Side-chain swaps in an antibody Fv modelled against a molybdopterin synthase sulfur carrier subunit

Target, the molybdopterin synthase sulfur carrier subunit from Microbotryomycetes: MNVLQITLLFFASVRTSLPSEPYSTTVSLPSDPTPYPISLLRQHLIEQVYPGNQEFKQALLKSAWSVDEEMVDESDEQRVMLKGGEIVCPIPPVSGG

Starting Fv: VH: EVQLVQSGAEVKKPGESLKISCKGSGYGLIVIGIGWVRQMPGKGLEWMGLIMPVNSDTEYSPSFQGQVTISADKSITTAYLQWSSLKASDTAMYYCARLNLRMLGPLDSWGQGTLVTVSS VL: DIVMTQTPLSSPVTLGQPASISCRSSQSLVDSNGRTLLSWLQQRPGQPPRLLIYEASKRFSGVPDRFSGSGAGTDFTLKISRVEAEDVGVYYCMQNYQLPPTFGGGTKVEIK

The predicted pose of the binder on its target:
Amino acid sequence: MNVLQITLLFFASVRTSLPSEPYSTTVSLPSDPTPYPISLLRQHLIEQVYPGNQEFKQALLKSAWSVDEEMVDESDEQRVMLKGGEIVCPIPPVSGG
Amino acid sequence: EVQLVQSGAEVKKPGESLKISCKGSGYGLIVIGIGWVRQMPGKGLEWMGLIMPVNSDTEYSPSFQGQVTISADKSITTAYLQWSSLKASDTAMYYCARLNLRMLGPLDSWGQGTLVTVSS
Amino acid sequence: DIVMTQTPLSSPVTLGQPASISCRSSQSLVDSNGRTLLSWLQQRPGQPPRLLIYEASKRFSGVPDRFSGSGAGTDFTLKISRVEAEDVGVYYCMQNYQLPPTFGGGTKVEIK
Repeated sequence: MNVLQITLLFFASVRTSLPSEPYSTTVSLPSDPTPYPISLLRQHLIEQVYPGNQEFKQALLKSAWSVDEEMVDESDEQRVMLKGGEIVCPIPPVSGG
Repeated sequence: EVQLVQSGAEVKKPGESLKISCKGSGYGLIVIGIGWVRQMPGKGLEWMGLIMPVNSDTEYSPSFQGQVTISADKSITTAYLQWSSLKASDTAMYYCARLNLRMLGPLDSWGQGTLVTVSS
Repeated sequence: DIVMTQTPLSSPVTLGQPASISCRSSQSLVDSNGRTLLSWLQQRPGQPPRLLIYEASKRFSGVPDRFSGSGAGTDFTLKISRVEAEDVGVYYCMQNYQLPPTFGGGTKVEIK
């Protein structure tokens, strides 16, 4: 089984929910489907990679995605496919300015 | 190539406010941070905090939380460091620097520094 | 916060001789991919700092090959194989493993 991997970058309030993690970690994607739609990534991270972390879940659910320096519109998440090797960063909303 | 250009040196009195600036190209990148670093005369480097220009999120070092305000105006590619009431102990050189998140966080570009002198 | 400890505080060196600067972190700086998130900065007199080394051993663009970094985990070394006059300044290690980034106290390299 060939496992596709991406690099996740965590900053700001998403990073605060993972206080012992570095800026960057590698995450293996589920092998099915391939390529992997980014619309499935939040649930995978919440349930399989960082289970039981309510702070992370709340921060991630509010966040948009960036993939390789491009913002992903929420309406496009089912069409944006991860093939392995991408740099993916959740971008939390501005909280109150 | 990112270049960071800071506002000029300041001479202030205790109790005065001050806002210094850091203007640069490349603020349009999503995965960068602009950090502020203090260097007191003859001393080492101290991290103050950062801002992510993409969403204006800030993080402060605990020593500086509530002591300064970090902000940005993405439309003019400028970050700011601000005091509401300066103290003599704020006399220092202040640098802005880019935290390059794609290189996993080194400070790969630095402003020229802004010398702030606070004296009665 | 991760504490970064540098030694020596001052390193007087004869021109053309090697210099070696040590840095120790209070915890491992190795991430889940095996990368070591340690940087070295140089600050020449009257100048801003500049990046020399990232990921413990990778030279930044434009940095001469007489500068080399080594180490992993918690113990790191910056070496200058043959010190030149332009190498005078203060050298800082910095962890970029987690926020907040933290710096070592600095090592002054000077010509004796």

The site spans target strands and loops, with nonpolar side chains at Phe11, Tyr23, Ile87 and Ile91, hydroxyls at Thr25 and Thr26, and an acidic pair, Asp68 and Glu69. Initially the heavy chain covers Phe11, Glu69 and both isoleucines, while the light chain lies along target Pro22 to Thr26. Numbering is sequential within each chain. All structures and binding changes come from computational prediction, and none is measured. Each mutant is compared with the parent, the best design up to that point.

Heavy L101N is expected to reduce affinity. In CDR-H3 the leucine rests against target Phe11 and Tyr23, whereas the asparagine mutant cannot be placed reliably. A polar amide is probably a poor partner for these two rings.

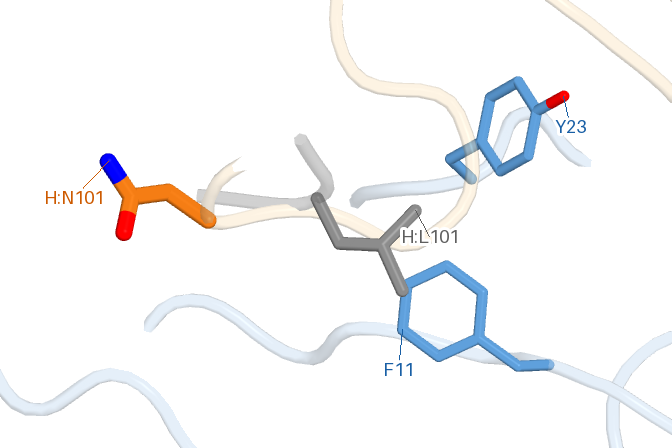
Heavy L101N overlaid on the parent's pose near target Phe11 and Tyr23, with the old side chain gray, the new one orange and target residues blue. The close-ups each come from a single predicted structure, whose polar contacts are dashed; the text follows the consensus of the predictions, so the two can differ.

With heavy R102K, predicted binding is stronger. The CDR-H3 arginine lies against target Ile87, but lysine meets Asp68 and Glu69 and hydrogen-bonds to Glu69 through its backbone. Both residues are positive, so the benefit may lie in how the smaller group fits beside the acidic loop. Elsewhere, heavy Glu59 gains a salt bridge to target Arg15, while light Ser32 loses its bond to target Thr25. This mutant becomes the parent.

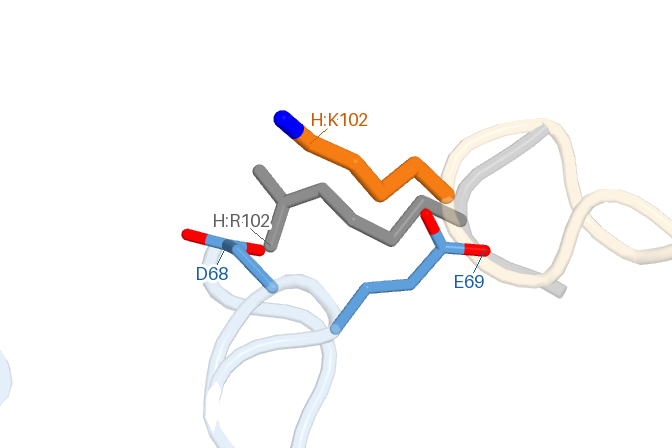
Heavy R102K near target Asp68 and Glu69, with the earlier binder overlaid on the mutant's pose.

Light S32Y sharply decreases predicted affinity. The CDR-L1 serine only grazes target Thr26, and with tyrosine no dependable pose emerges. There may be too little room for a ring beside this strand.

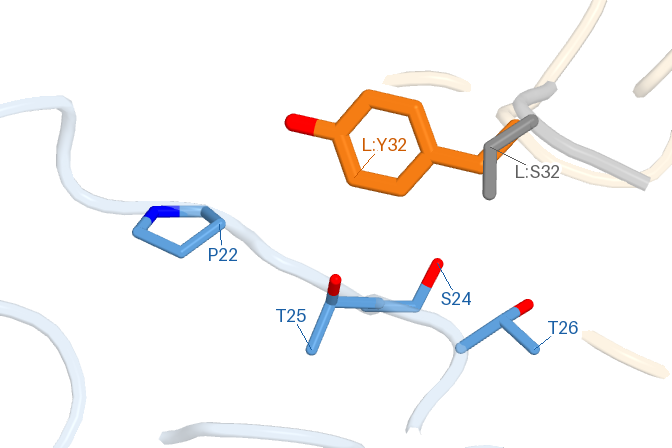
Light S32Y overlaid on the parent's pose near target Pro22, Ser24, Thr25 and Thr26.

Light S32D/P101F is expected to enhance affinity greatly. Where serine made little contact, light Asp32 hydrogen-bonds to both the backbone and side chain of target Thr26. In CDR-L3, proline has no consistent partner, but Phe101 reaches target Tyr23, to which heavy Leu104 also gains a backbone hydrogen bond. A carboxylate suits the strand's donors and a phenyl ring suits tyrosine, so either swap could contribute. Both are carried forward.

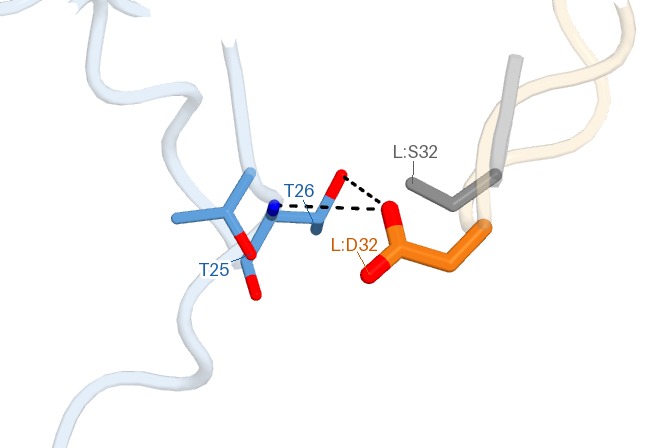
Light S32D beside target Thr25 and Thr26.

Combining heavy E59D with light R35G makes predicted binding much weaker. In the parent, heavy Glu59 of CDR-H2 pairs with target Arg15 and bonds to the Ala12 backbone, while light Arg35 of CDR-L1 bonds to target Thr7. The mutant's placement is uncertain. Aspartate may fall short of its partners and glycine has no side chain to offer, but their effects cannot be separated.

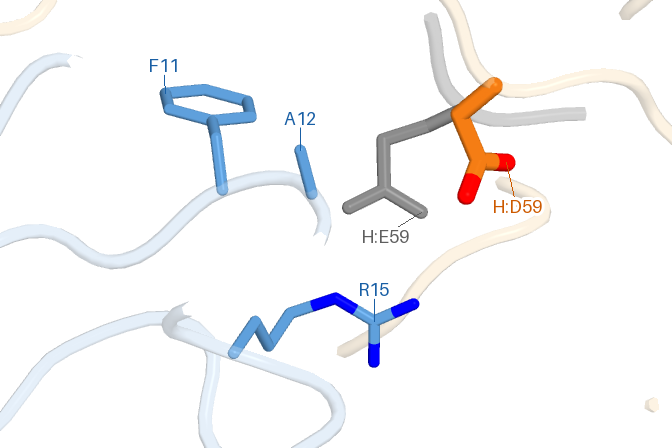
Heavy E59D with target Phe11, Ala12 and Arg15.

For heavy K102Y, predicted affinity decreases steeply. The lysine lies along target Asp68 and Glu69, and the tyrosine mutant yields no trustworthy complex. A bulky neutral ring presumably matches this acidic loop less well than a flexible cation.

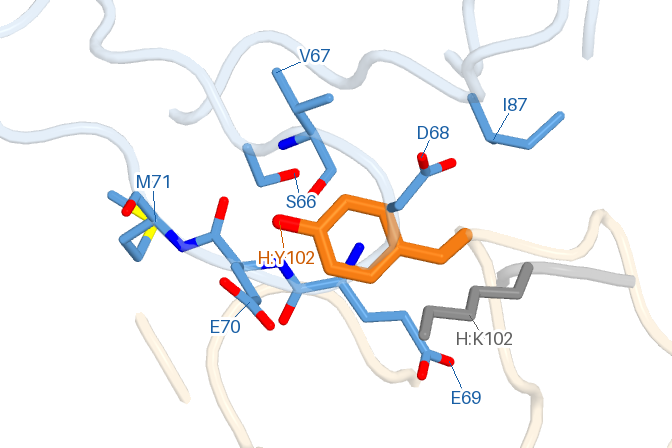
Heavy K102Y overlaid on the parent's pose near target Asp68, Glu69 and Ile87.

Heavy L50F together with light F101V is expected to reduce affinity greatly. In the parent, heavy Leu50 contacts target Phe11 and light Phe101 contacts target Tyr23; the mutant has no well-defined pose. Crowding at the first position, lost aromatic packing at the second, or both could be responsible.

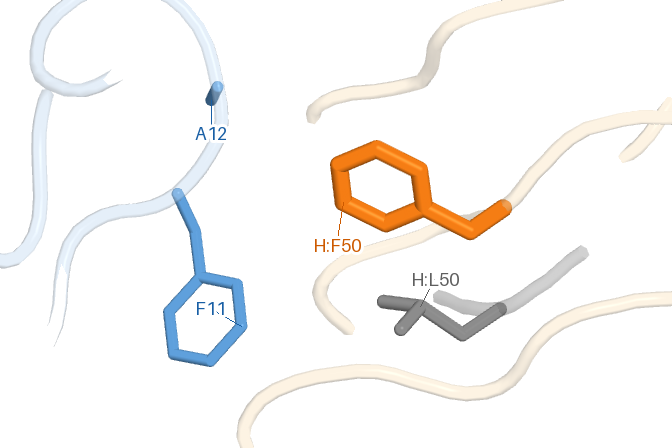
Heavy L50F beside target Phe11 and Ala12.

With light D32T/Q98M, predicted binding is much weaker. Threonine keeps aspartate's hydrogen bonds to target Thr26 but not its packing, and methionine, like glutamine, merely brushes target Tyr23. Farther away, heavy Arg98 loses a salt bridge to target Glu69, and heavy Val54 leaves target Ile91. The modest local changes do not readily explain so large a drop.

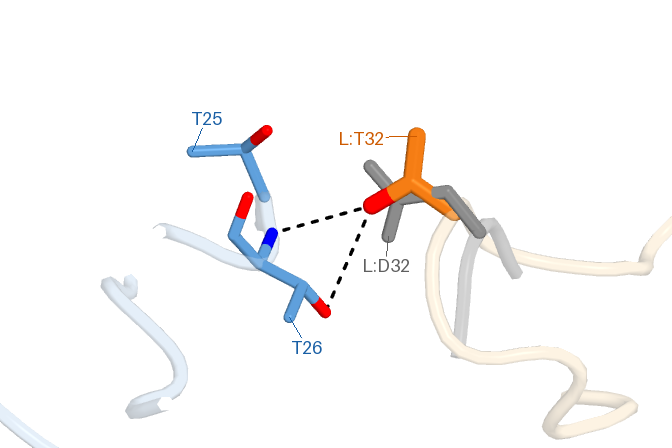
Light D32T beside target Thr25 and Thr26.

Heavy L29N/D57P/L101T increases predicted affinity. In CDR-H2, Asp57 contacts target Ala12, whereas proline settles against Ile91 and Pro92, a nonpolar surface suited to its ring. Heavy Thr101 gives up leucine's packing on target Phe11 and Glu69, keeps the Leu9 contact and the backbone bond to Glu69, and adds a Cys89 contact and a side-chain bond to Glu69. Unlike the earlier asparagine, it offers a methyl alongside its polar group. Heavy position 29 loses a marginal contact with target Glu69, and within CDR-H1, Ile32 takes over from Val31 against target Ser66 and Glu69, also reaching Met71. All three swaps pass into the parent.

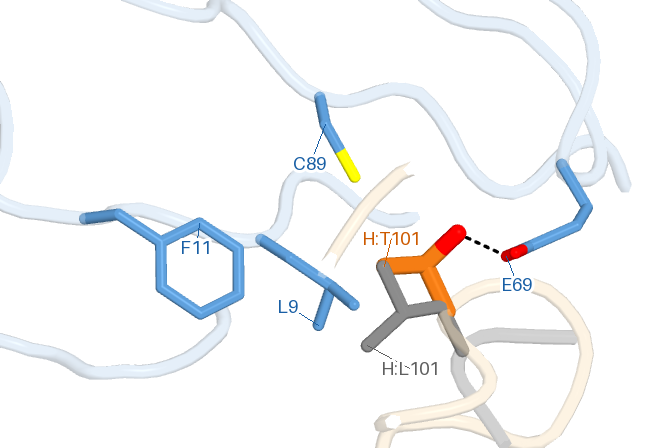
Heavy L101T among target Leu9, Phe11, Glu69 and Cys89.

Heavy P57D, a single reversion, makes predicted binding far weaker. Aspartate returns to target Ala12, abandoning Ile91 and Pro92, and heavy Ile32 loses its hold on target Ser66, Glu69 and Met71. Proline therefore matters in this background, perhaps through both its own packing and a loop shape that helps seat CDR-H1.

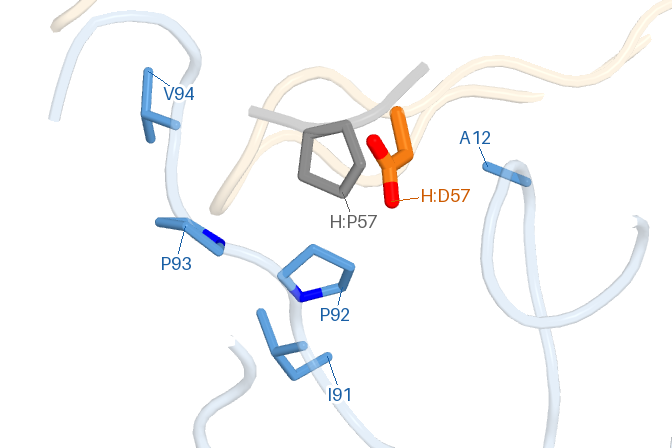
Heavy P57D with target Ala12, Ile91 and Pro92.

When heavy I32T/M52I accompanies light L99F, predicted affinity decreases greatly. Heavy Ile52 retains methionine's contacts with target Phe11 and Ile91, and light Phe99 retains leucine's with target Phe11, Arg15 and Tyr23. The smaller, more polar heavy Thr32, however, loses target Ser66, Glu69 and Met71, and the backbone bond from heavy Thr101 to Glu69 disappears. That points toward I32T, although the swap is not tested alone.

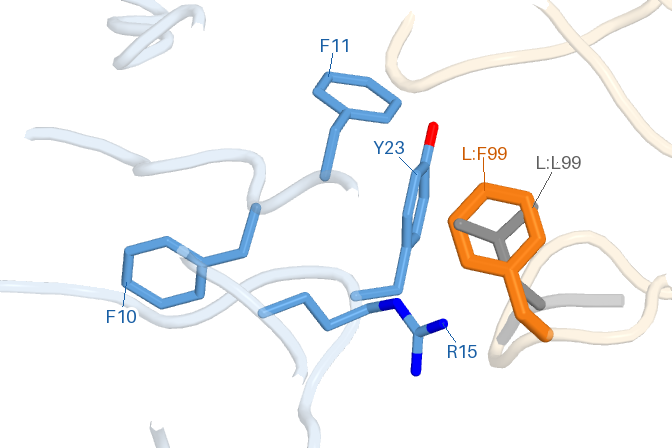
Light L99F among target Phe10, Phe11, Arg15 and Tyr23.

Heavy M52L leaves predicted affinity essentially unchanged. Leucine covers target Phe11 and Ile91 as methionine does, suggesting that either hydrophobic side chain serves at this CDR-H2 position. The parent keeps methionine.

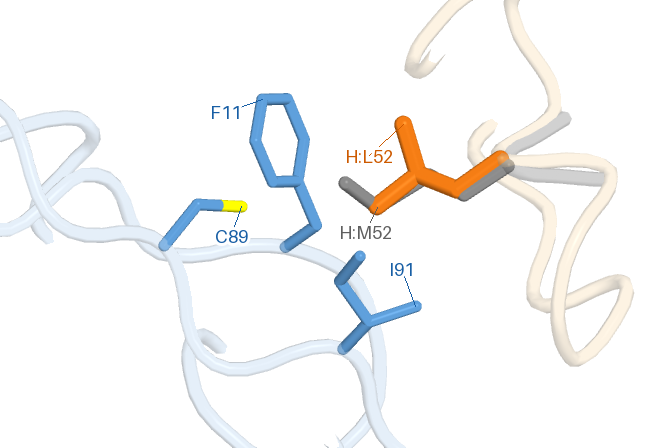
Heavy M52L with target Phe11, Cys89 and Ile91.

Heavy I32L plus light D31G/L37W is expected to reduce affinity. Heavy Leu32 only skims target Glu69, where isoleucine also engages Ser66 and Met71, so branching may matter as well as hydrophobicity. In CDR-L1, both original residues lightly touch target Ser24; glycine loses that touch, while tryptophan spreads over Leu9, Tyr23 and Ser24. The added packing does not rescue the combination, and no single swap can be blamed.

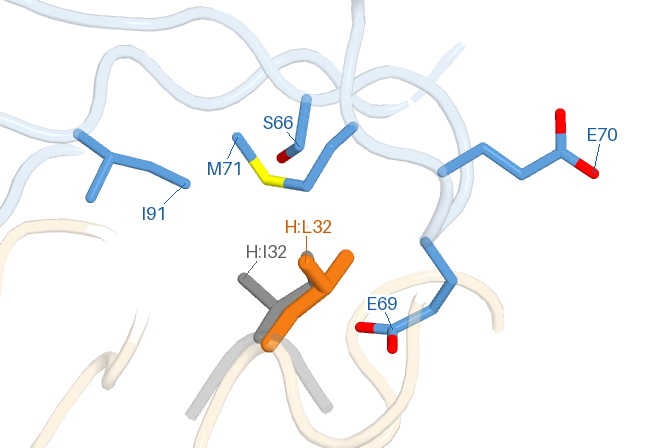
Heavy I32L near target Ser66, Glu69 and Met71.

With heavy I30D/P57D, predicted binding is weaker. Heavy Asp30 trades isoleucine's contact with target Met71 for a place beside the like-charged Glu69, and removing the proline again forfeits target Ile91 and Pro92 along with the heavy Ile32 contacts. Repulsion is plausible, but the drop is smaller than for P57D alone, so I30D shows no added cost here.

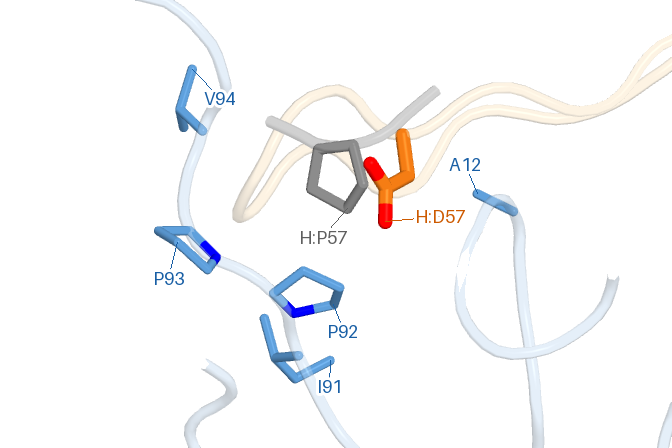
Heavy P57D near target Ala12 and Ile91 through Val94.

The reversion heavy N29L decreases predicted affinity. Asparagine has no persistent target contact and leucine scarcely reaches target Glu69, so contacts do not explain the preference. An effect on the shape of CDR-H1 is possible.

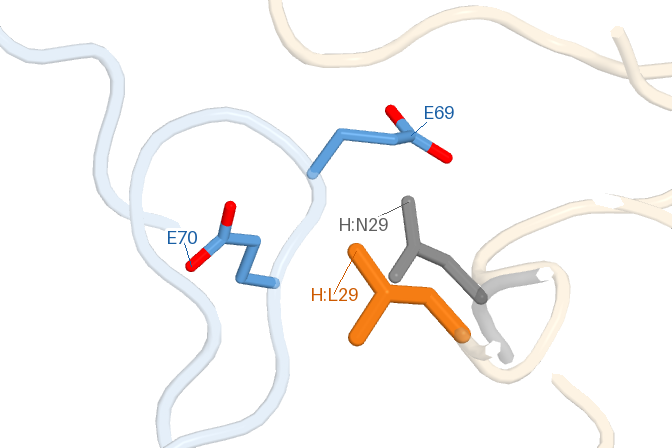
Heavy N29L near target Glu69 and Glu70.

Light L37D makes predicted binding much weaker. Leucine makes only glancing contact with target Ser24, and aspartate makes none consistently. Elsewhere, light Asp32 loses its bond to the target Thr26 backbone, heavy Ile32 loses target Ser66, and heavy Thr101 loses target Cys89. Although other contacts form, a charge here may unsettle the arrangement of the binding loops.

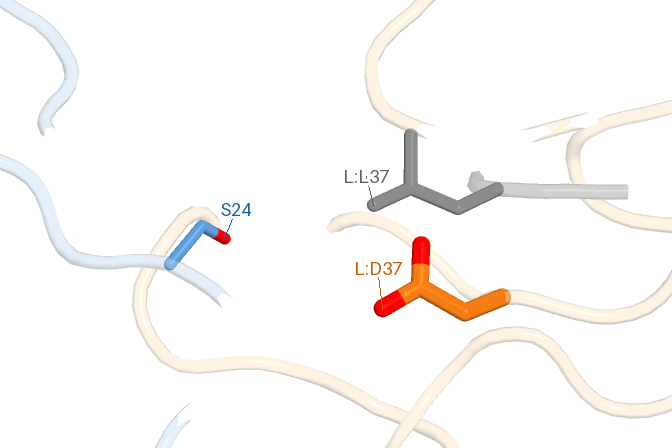
Light L37D near target Ser24.

The best design overall carries heavy L29N/D57P/L101T/R102K and light S32D/P101F. Its interface is modelled with confidence, and its predicted binding is much stronger than that of the starting Fv.

Final Fv: VH: EVQLVQSGAEVKKPGESLKISCKGSGYGNIVIGIGWVRQMPGKGLEWMGLIMPVNSPTEYSPSFQGQVTISADKSITTAYLQWSSLKASDTAMYYCARLNTKMLGPLDSWGQGTLVTVSS VL: DIVMTQTPLSSPVTLGQPASISCRSSQSLVDDNGRTLLSWLQQRPGQPPRLLIYEASKRFSGVPDRFSGSGAGTDFTLKISRVEAEDVGVYYCMQNYQLPFTFGGGTKVEIK

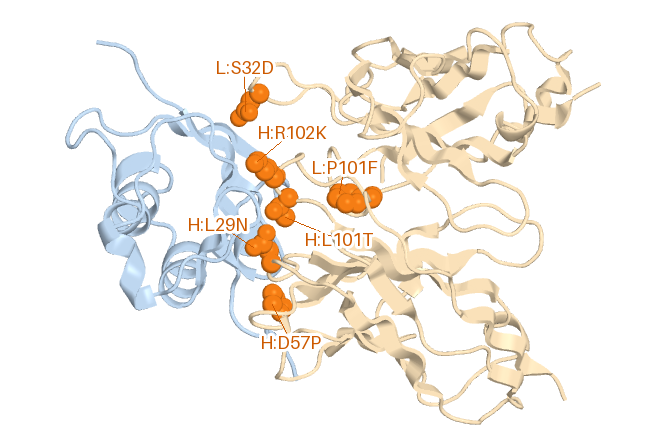
The final complex, with the target pale blue, the binder pale orange and side chains that differ from the start as orange spheres.

The predictions favor a binder that covers the target's nonpolar surface with closely fitted side chains: heavy Leu50 and Met52 or Leu52 on Phe11, heavy Pro57 on Ile91 and Pro92, and light Leu99 and Phe101 on Tyr23. Around the target's acidic loop, they favor heavy Ile32 against Ser66, Glu69 and Met71, a small hydroxyl-bearing residue at heavy 101, and lysine at heavy 102. Two carboxylates supply polar anchors, heavy Glu59 at target Arg15 and light Asp32 at target Thr25 and Thr26, with light Arg35 bonding to target Thr7. Single swaps support heavy Pro57, Lys102 and Asn29 and light Leu37, the last two despite little direct contact; most other preferences rest on combined swaps and modelled contacts. The predictions disfavor tyrosine at light 32 or heavy 102, asparagine at heavy 101, aspartate at heavy 57 or light 37, and combinations that shorten the polar anchors or pull heavy Ile32 off the target.